Minibinder edits against the ComR repressor

The target was the HTH-type transcriptional repressor ComR from Burkholderiaceae.

Target sequence: MSDPIVPRKAARKRAAESSRGRPRQFDTHTVLARAARVFWGHGYHATSIDDLVKATGVLRGSLYGVFGDKHGLMLAALDHYAEGSIAGLVERLNADVSPEQALRNALMHHARVAAALDGHRSCFITNATLEMQPHDEALLTKLTAIQRRVATLFAAAVIRGQAAGVFDPALDEKAVADYLYCMTQGLRVAGKVKRNADELEAVVDIALRALTR

Starting binder sequence: SIYEKIAGMSVDELIQYFEQHVKDPKIQKLIRKLLRLVDKIKDDDDKDYVKIILQDILEFLARGKRVSRDDIVAYLIVTLRKFERMVKKEKDDD

Modelled complex:
């Protein structure tokens, strides 16, 4: 009666099969973009982890290993979305045009996205704000930081326009920035009722008139 | 973007960065005044605010010759006055 042989090849086969059974490090930017699109379309509470696995192509264990849980993934997806939106805002505000035109372009972006084919979805940041539960301190902290960063970028553009003589130098640039932030949120909400581009662009023109003497 | 280049810099590193990339003596003087005012700001929310304004100034300067010297100087002077008022308000609120 011979003893069984355990060849080294069998041990390597088991290790190789285990290694092939786990995905390699995924592209975090692509995963977060896809997760953001799901949360944006369904809302946080209506999104299952299975929806996220399907959309990202990343297994539940891998998603939770990096992000903690569904809430942690949503916070990371929100950061990713916000950084892209802020980068676009910086680009528009720093375009080689007058300070008034730069600010108009930045606000017109929101009007045009709101009027676009998928504008009925509003904005991920806006939707996350409206869906926030009363005691979600992590989400509140993150949304507050995003709002302050966006508003401060608007304040910088207002200061540039005041320095150039195109905006009223007596205006409080922080208050104007908060006003402009409210306008961007309102424009994205208005997109849910399918307003046409001309109507939303007229709102931008009125908002900018408030900055002049 | 210039935001990525300067995100981790201290005030001293920012001064050195500006002095290497901006040669106009008046612009250098105004930027140095602004950065010294930043050191006087104690409130955390005000620190975050002024950091973002400084980053916008750097982005504006990075346009190079597409932005006139007079526009740069005007932006810096107006910003300096607003930062001076912020520092004074913080002292009065203490």
């Amino acid at each position: 009666m011979s003893d069984p042989i355990v060849p080294r090849k069998a041990a390597r086969k088991r290790a190789a099969e285990s290694s092939r059974g786990r995905p390699r490090q995924f592209d975090t930017h692509t995963v977060l973009a896809r997760a953001a699109r799901v949360f944006w379309g369904h809302g946080y509470h209506a999104t299952s982890i299975d929806d996220l696995v399907k959309a990202t192509g990343v297994l539940r264990g891998s998603l939770y290993g990096v992000f903690g849980d569904k809430h942690g993934l949503m916070l990371a997806a929100l950061d990713h979305y916000a950084e892209g939106s802020i980068a676009g805002l910086v680009e528009r505000l720093n375009a080689d045009v007058s300070p008034e035109q730069a600010l108009r372009n930045a606000l017109m972006h929101h009007a045009r996205v709101a009027a676009a084919l998928d504008g009925h979805r509003s904005c991920f940041i806006t939707n996350a704000t409206l869906e926030m539960q009363p005691h979600d301190e992590a989400l509140l902290t993150k949304l507050t930081a995003i709002q302050r960063r966006v508003a401060t970028l608007f304040a910088a553009a207002v200061i540039r326009g005041q320095a150039a003589g195109v905006f009223d130098p007596a205006l409080d640039e922080k208050a104007v920035a908060d006003y402009l932030y409210c306008m961007t949120q309102g424009l994205r909400v208005a997109g849910k009722v399918k307003r046409n581009a001309d109507e939303l662009e007229a709102v931008v023109d009125i908002a900018l008139r408030a900055l002049t003497r | 973007s210039i935001y990525e280049k300067i995100a981790g810099m201290s005030v001293d590193e920012l001064i050195q960065y500006f002095e290497q990339h901006v040669k106009d003596p008046k612009i250098q003087k105004l930027i140095r005044k602004l950065l010294r005012l930043v050191d006087k700001i104690k409130d955390d929310d005000d620190k975050d605010y002024v950091k973002i304004i400084l980053q916008d100034i750097l982005e504006f300067l990075a346009r190079g010759k597409r932005v006139s010297r007079d526009d740069i100087v005007a932006y810096l002077i107006v910003t300096l006055r607003k930062f001076e008022r912020m520092v004074k308000k913080e002292k009065d609120d203490d």

All complexes were modeled, and the binding outcomes drawn from them are predictions rather than measurements.

The first mutant, T79S, was compared with the starting design as the reference. Thr79, in binder helix 5, only grazed the target's Ile159. The edit was predicted to be strongly deleterious, and the mutant could not be placed on the target with confidence. Serine lacks threonine's methyl group, but so faint a contact did not explain so large an effect.

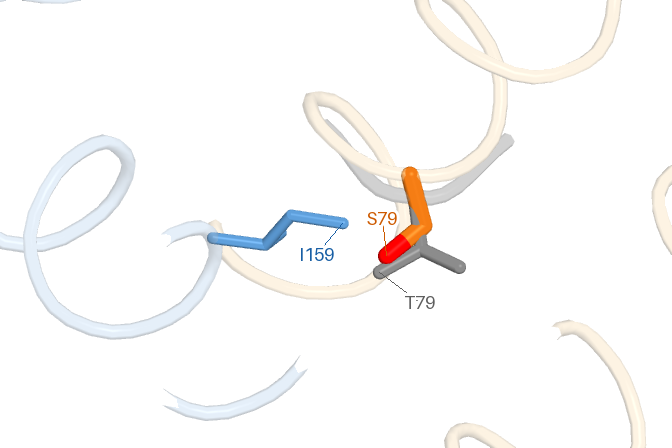
T79S beside the target's Ile159, with the old side chain in gray, the new one in orange and target residues in blue. In every panel, a dashed line is a polar contact in that particular model; the text follows the consensus of the predictions, so the two can differ.

I52T + Y75W changed both interface helices. Ile52, in helix 4, lay against the target's Arg149, Thr152 and Leu153, while Tyr75, in helix 5, rested on its Ile159 and Arg160. The mutant ranked far lower than the reference. No reliable binding mode emerged. A smaller, more polar residue at 52 may have covered its patch poorly, though this pair could not separate the two edits.

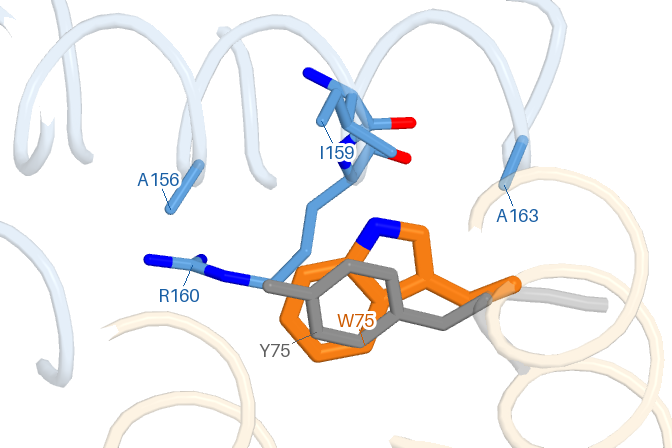
Y75W, overlaid on the reference pose, with the target's Ala156, Ile159, Arg160 and Ala163.

I53R replaced a helix 4 isoleucine that sat on the target's Thr152 and Ala156. It was predicted to be highly deleterious. The modeling settled on no dependable complex, probably because a long, charged side chain suited this close, largely nonpolar contact badly.

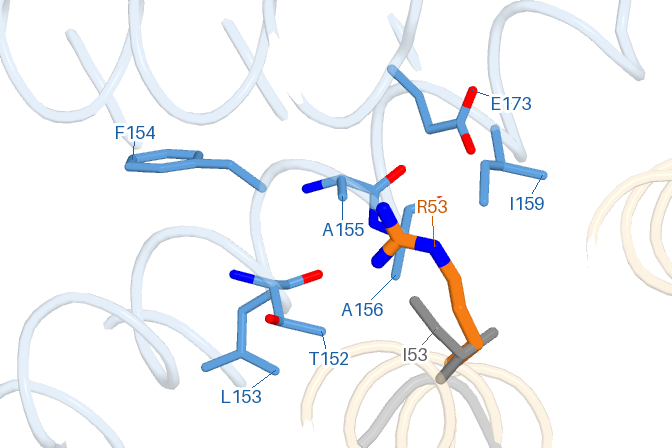
I53R, overlaid on the reference pose, among target residues including Thr152, Ala156 and Ile159.

M86R altered a helix 5 methionine that just brushed the target's Lys174. This mutant ranked much worse. Arg86 formed salt bridges with the target's Asp172 and Glu173 but also lay against the like-charged Lys174. Elsewhere, binder Asp43 paired with Lys174 and Glu59 hydrogen-bonded to Asn94, while binder Tyr3, Ile53 and Asp56 lost their packing on Val90, Thr152 and Ala156, respectively. The new polar contacts apparently did not make up for losing methionine and loosening the fit.

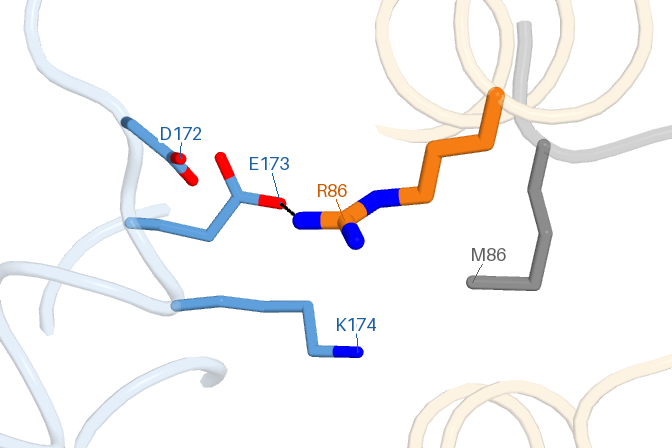
M86R next to the target's Asp172, Glu173 and Lys174.

In D46E + Y75T, the edits fell on Asp46 of helix 4, which formed a salt bridge with the target's Lys174, and on Tyr75, which covered Ile159 and Arg160. The pair ranked far below the reference. Glu46 kept the salt bridge, whereas Thr75 made only a glancing contact with Ala163. Binder Tyr49 also lost its hydrogen bond to Glu173, Ile52 its contact with Arg149, and Glu59 its contact with Asn94. Removal of the aromatic ring was the likelier cause, although it was not tested alone.

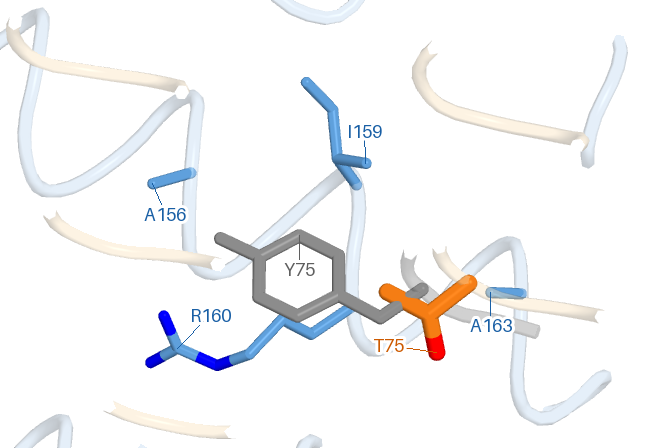
Y75T with the target's Ala156, Ile159, Arg160 and Ala163.

M86Q returned to the methionine at the fringe of the target's Lys174. The edit was predicted to be very deleterious, and the binder's placement was uncertain. The contacts offered little explanation. Since both arginine and glutamine fared badly, methionine's hydrophobic character may have mattered, perhaps within the binder itself.

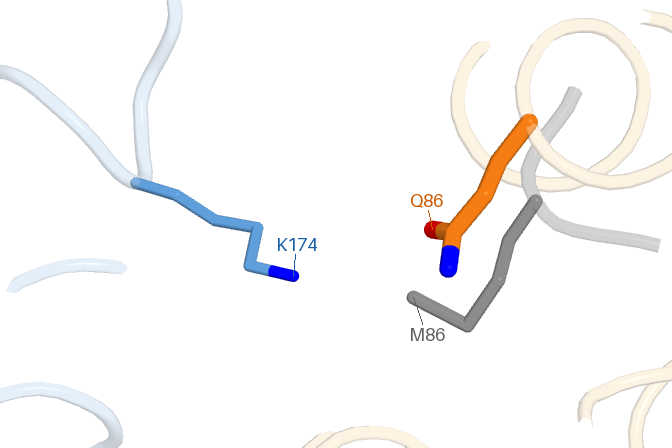
M86Q near the target's Lys174.

D46S + I52A shortened two helix 4 residues: the aspartate paired with the target's Lys174 and the isoleucine lying on Arg149, Thr152 and Leu153. The mutant ranked far worse and yielded no trustworthy complex. Serine has no charge to offer a lysine, and alanine has little surface to bury, so either edit or both could have been responsible.

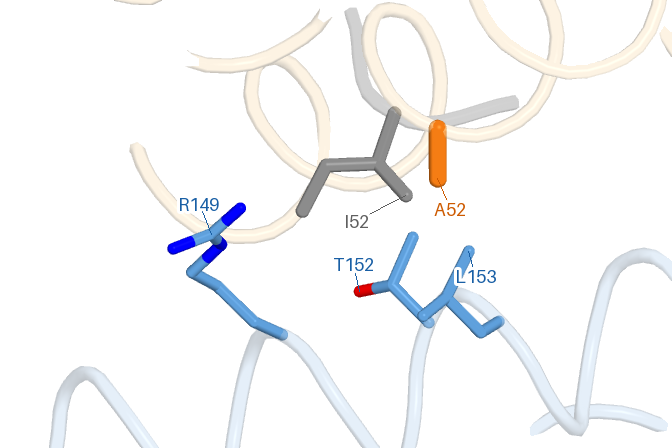
I52A facing the target's Arg149, Thr152 and Leu153.

V50A + I52T combined an edit at Val50, a helix 4 residue with no persistent target contact, with another at Ile52, which spanned the target's Arg149, Thr152 and Leu153. It ranked lower than the reference. Ala50 likewise stayed off the target, and Thr52 reached only Thr152. Binder Tyr3 left Val90, and Glu59 left Asn94. Reduced nonpolar coverage at 52 was a plausible reason, though an effect of V50A on the binder's fold could not be excluded.

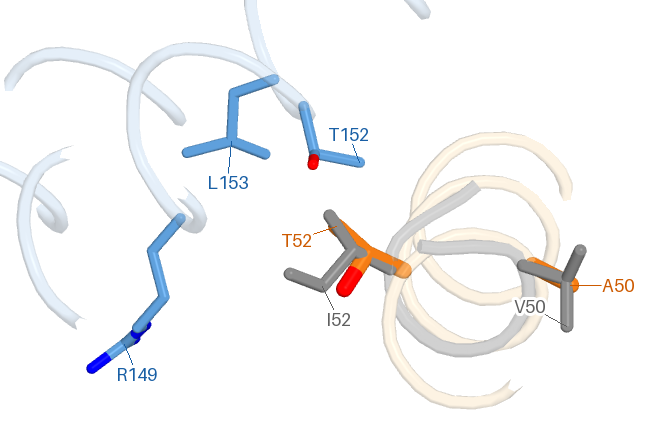
V50A + I52T with the target's Arg149, Thr152 and Leu153.

D45Y + R63E edited charged residues far apart on helix 4. Asp45 lay against the target's Arg148 and formed a salt bridge with it. Arg63 leaned on Asn94 and hydrogen-bonded to the backbone of Leu93, Asn94 and Ala95, close to the like-charged Arg160. Together the edits were predicted to be strongly deleterious. Tyr45 still touched Arg148 without the salt bridge, and Glu63 held no lasting contact. The binder shifted, its Tyr3, Glu59 and Arg66 parting from Val90, Asn94 and Asp96. Glutamate cannot donate hydrogen bonds to backbone carbonyls as arginine can, so the pair probably weakened two separate anchors.

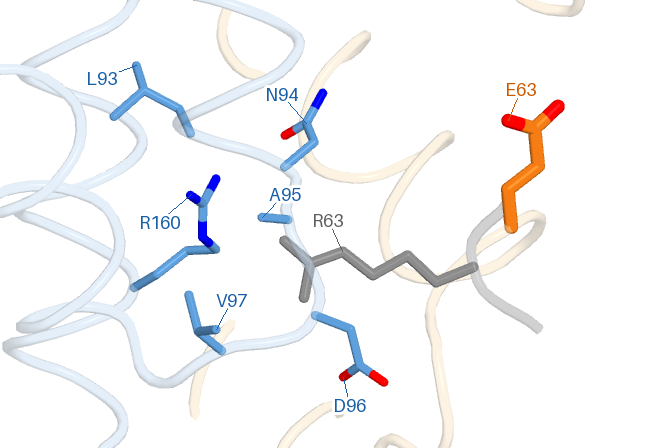
R63E beside the target's Leu93 to Val97 stretch and Arg160.

K82R kept the positive charge of a helix 5 lysine that packed against the target's Ile159 and Glu173, hydrogen-bonded to Gln162 and formed a salt bridge with Glu173. The mutant ranked much lower, with no convincing placement on the target. Arginine's broad, flat tip may not have fitted where lysine's compact amine served both polar partners.

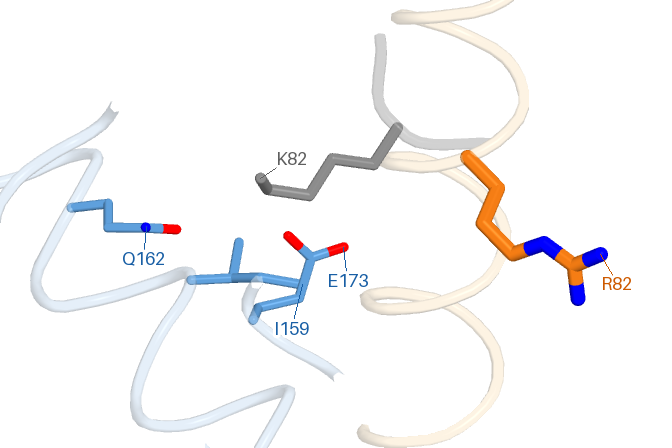
K82R among the target's Ile159, Gln162 and Glu173.

I53V + Y75V put valine in place of Ile53, which contacted the target's Thr152 and Ala156, and of Tyr75, which contacted Ile159 and Arg160. The prediction was that this would be highly deleterious. No well-defined complex resulted. Both edits removed bulk from the middle of the interface, suggesting that hydrophobicity without enough reach was insufficient, though their shares were unknown.

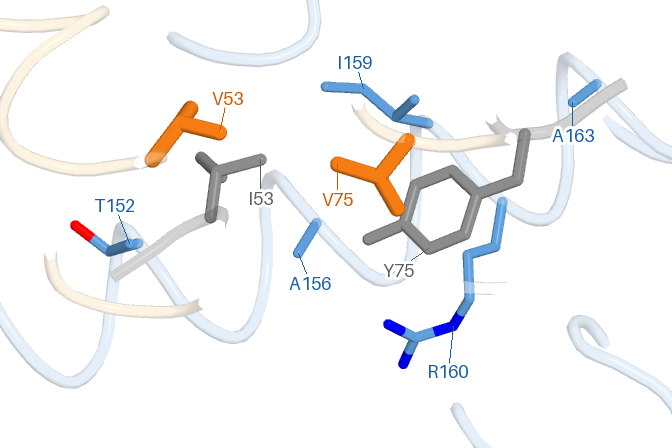
I53V + Y75V with the target's Thr152, Ala156, Ile159, Arg160 and Ala163.

I52Q + F60Y made two helix 4 residues more polar. Ile52 sat on the target's Arg149, Thr152 and Leu153, and Phe60 rested on Arg160. The mutant ranked far worse, and its binding mode remained unresolved. Every mutant that replaced Ile52 had lost ground, consistent with a need for a sizable hydrophobic residue there, but each had carried a second edit.

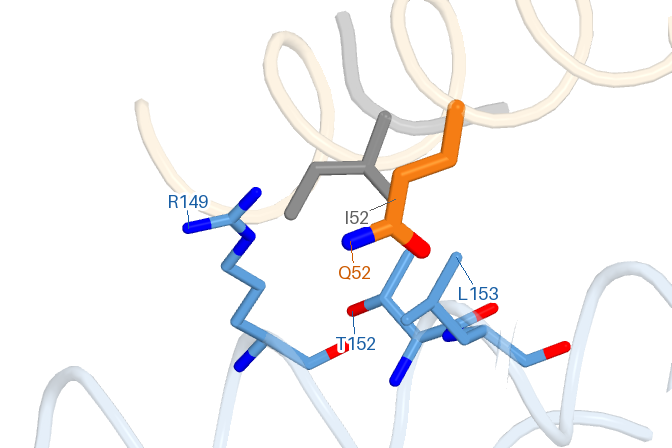
I52Q, overlaid on the reference pose, with the target's Arg149, Thr152 and Leu153.

Y49R replaced a helix 4 tyrosine that lay across the target's Thr152, Ala155 and Lys174 and hydrogen-bonded to Glu173. It was predicted to be severely deleterious. The binder found no reliable seat. Arginine might have paired with Glu173, but it presumably could not reproduce the ring's packing and would have brought positive charge near Lys174.

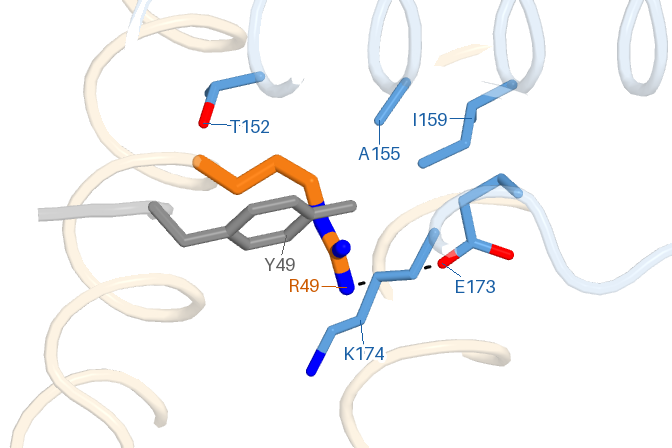
Y49R with the target's Thr152, Ala155, Ile159, Glu173 and Lys174.

D45E + Y75W enlarged the aspartate paired with the target's Arg148 and the tyrosine on Ile159 and Arg160. The combination was predicted to be neutral and was not carried forward. Both new residues kept their predecessors' contacts. Binder Asp56 traded its salt bridge with Arg160 for a hydrogen bond to Asn94 and contact with Leu153, and Phe60 reached Asn94, while the Tyr3–Val90 contact and Tyr49–Glu173 hydrogen bond disappeared. Preserving an acid at 45 and a ring at 75 seemed sufficient, which made Y75W alone an unlikely explanation for the I52T + Y75W result.

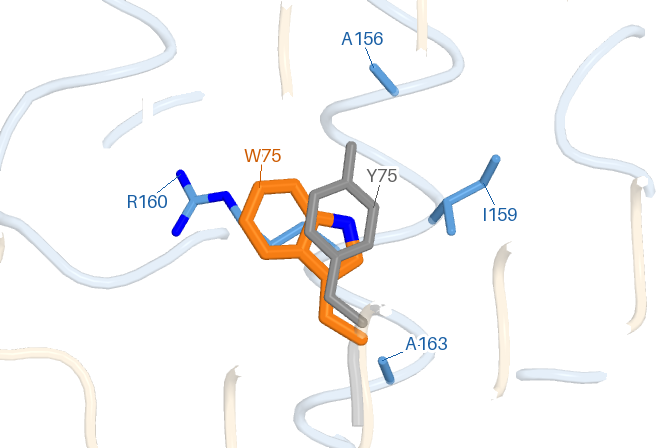
Y75W against the target's Ala156, Ile159, Arg160 and Ala163.

R63A truncated the arginine that lay on the target's Asn94 and hydrogen-bonded to the backbone from Leu93 to Ala95. The mutant ranked far lower. Ala63 made no stable target contact, and binder Tyr3 and Glu59 came away from Val90 and Asn94. As a single edit, it supported the inference that Arg63 secured this end of helix 4, despite the nearby positive charge of the target's Arg160.

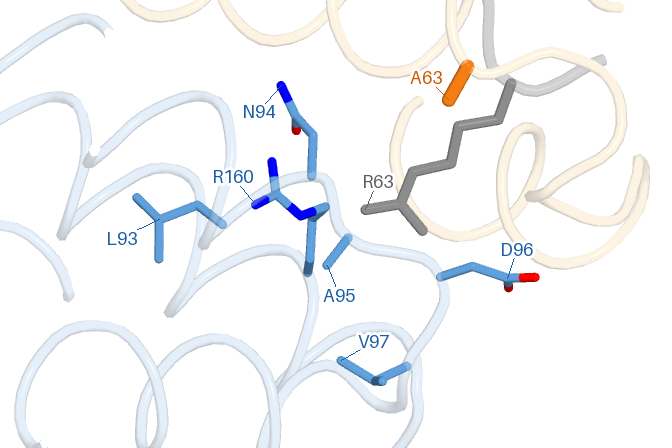
R63A beside the target's Leu93 to Val97 stretch and Arg160.

I53W + T79M added bulk at Ile53, which sat on the target's Thr152 and Ala156, and at Thr79, which skimmed Ile159. It ranked much worse than the reference and could not be positioned with confidence. Tryptophan may have crowded the interface, though methionine could also have contributed. With smaller, larger and charged replacements all appearing in poorly ranked mutants, position 53 seemed to call for isoleucine's particular size and shape.

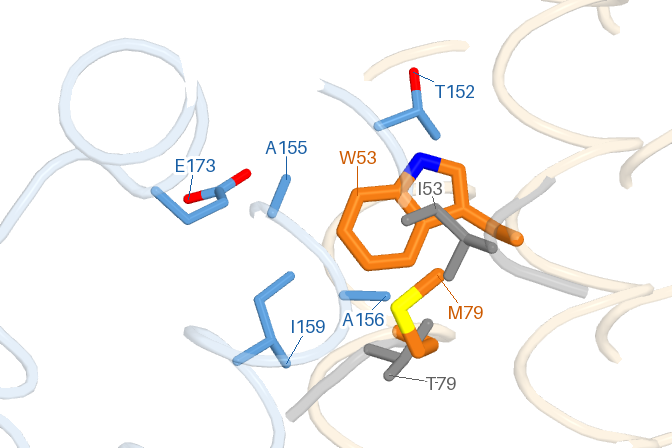
I53W + T79M with the target's Thr152, Ala155, Ala156, Ile159 and Glu173.

V78T swapped a methyl for a hydroxyl on a helix 5 valine that touched the target's Ala163. The edit was predicted to be beneficial, and the mutant became the reference. Thr78 stayed on Ala163 and also reached Ile159, while binder Tyr3 lost contact with Val90. No new hydrogen bond to the target appeared, so the gain may have come from a snugger fit of a similarly shaped side chain.

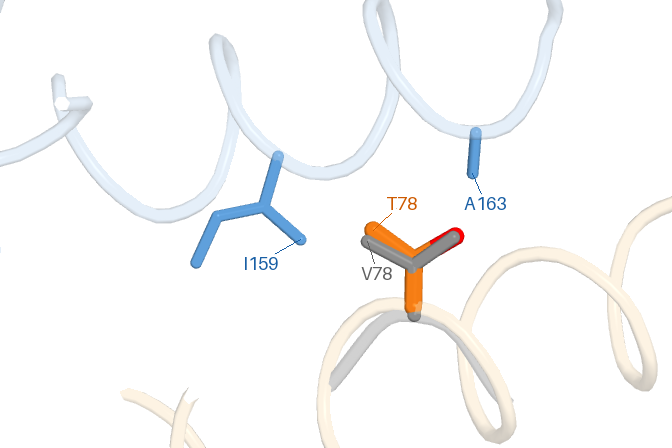
V78T next to the target's Ile159 and Ala163.

G64H + V67K was made on the V78T reference, in the binder loop between helices 4 and 5, where neither Gly64 nor Val67 had a sustained target contact. The mutant ranked higher and became the new reference. His64 hydrogen-bonded to the backbone of the target's Asn94 and Ala95 and to Asp96, and packed against Ala95 and Asp96. Lys67 only brushed Asp96. Binder Asp56 gained a hydrogen bond to Asn94 and contact with Leu153, and Glu59 reached Val90. Meanwhile Tyr49 lost its hydrogen bond to Glu173, and Arg63 gave up its bond to the Asn94 backbone and moved away from Arg160. Histidine's hold on the target loop was the likelier source of the gain, but the edits were not tested separately.

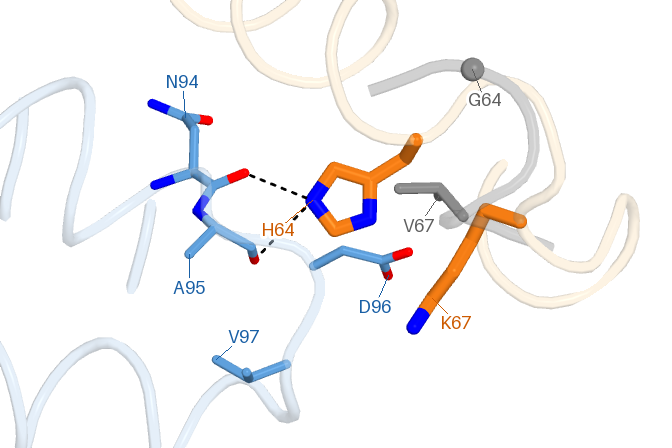
G64H + V67K, with the previous binder overlaid on the new pose, beside the target's Asn94, Ala95, Asp96 and Val97.

The best design overall was G64H + V67K + V78T. It ranked far better than the starting design, and its interface was predicted with confidence.

Final binder sequence: SIYEKIAGMSVDELIQYFEQHVKDPKIQKLIRKLLRLVDKIKDDDDKDYVKIILQDILEFLARHKRKSRDDIVAYLITTLRKFERMVKKEKDDD

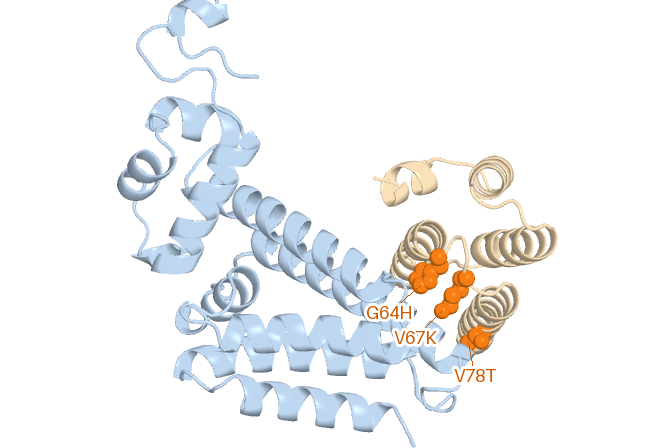
The whole final complex, with the target in pale blue, the binder in pale orange and the side chains that differ from the start as orange spheres.

The predictions favored a closely fitted hydrophobic and aromatic center on the target helix running from Arg148 to Ala163. On the binder, that meant Tyr49 over Thr152, Ala155 and Lys174, isoleucines at 52 and 53 around Thr152, and a large aromatic residue at 75 against Ile159 and Arg160. Phe60 also lay on Arg160, and threonine was preferred to valine at 78.

Around this center, the best-ranked design matched the target's charges, with binder acids at 45, 46 and 56 facing Arg148, Lys174 and Arg160, and Lys82 meeting Gln162 and Glu173. At the target's Asn94 to Asp96 segment, the predictions favored keeping Arg63 and adding His64, a side chain able both to pack and to hydrogen-bond, introduced together with Lys67. The Tyr3–Val90 contact and the Tyr49–Glu173 hydrogen bond appeared dispensable.

The predictions argued against arginine at 49, 53 or 82, against removing Arg63 and, on the evidence of paired edits, against small or polar residues at 52 and 75 or resizing Ile53. They also favored retaining Thr79 and Met86, although both made only marginal contact with the target.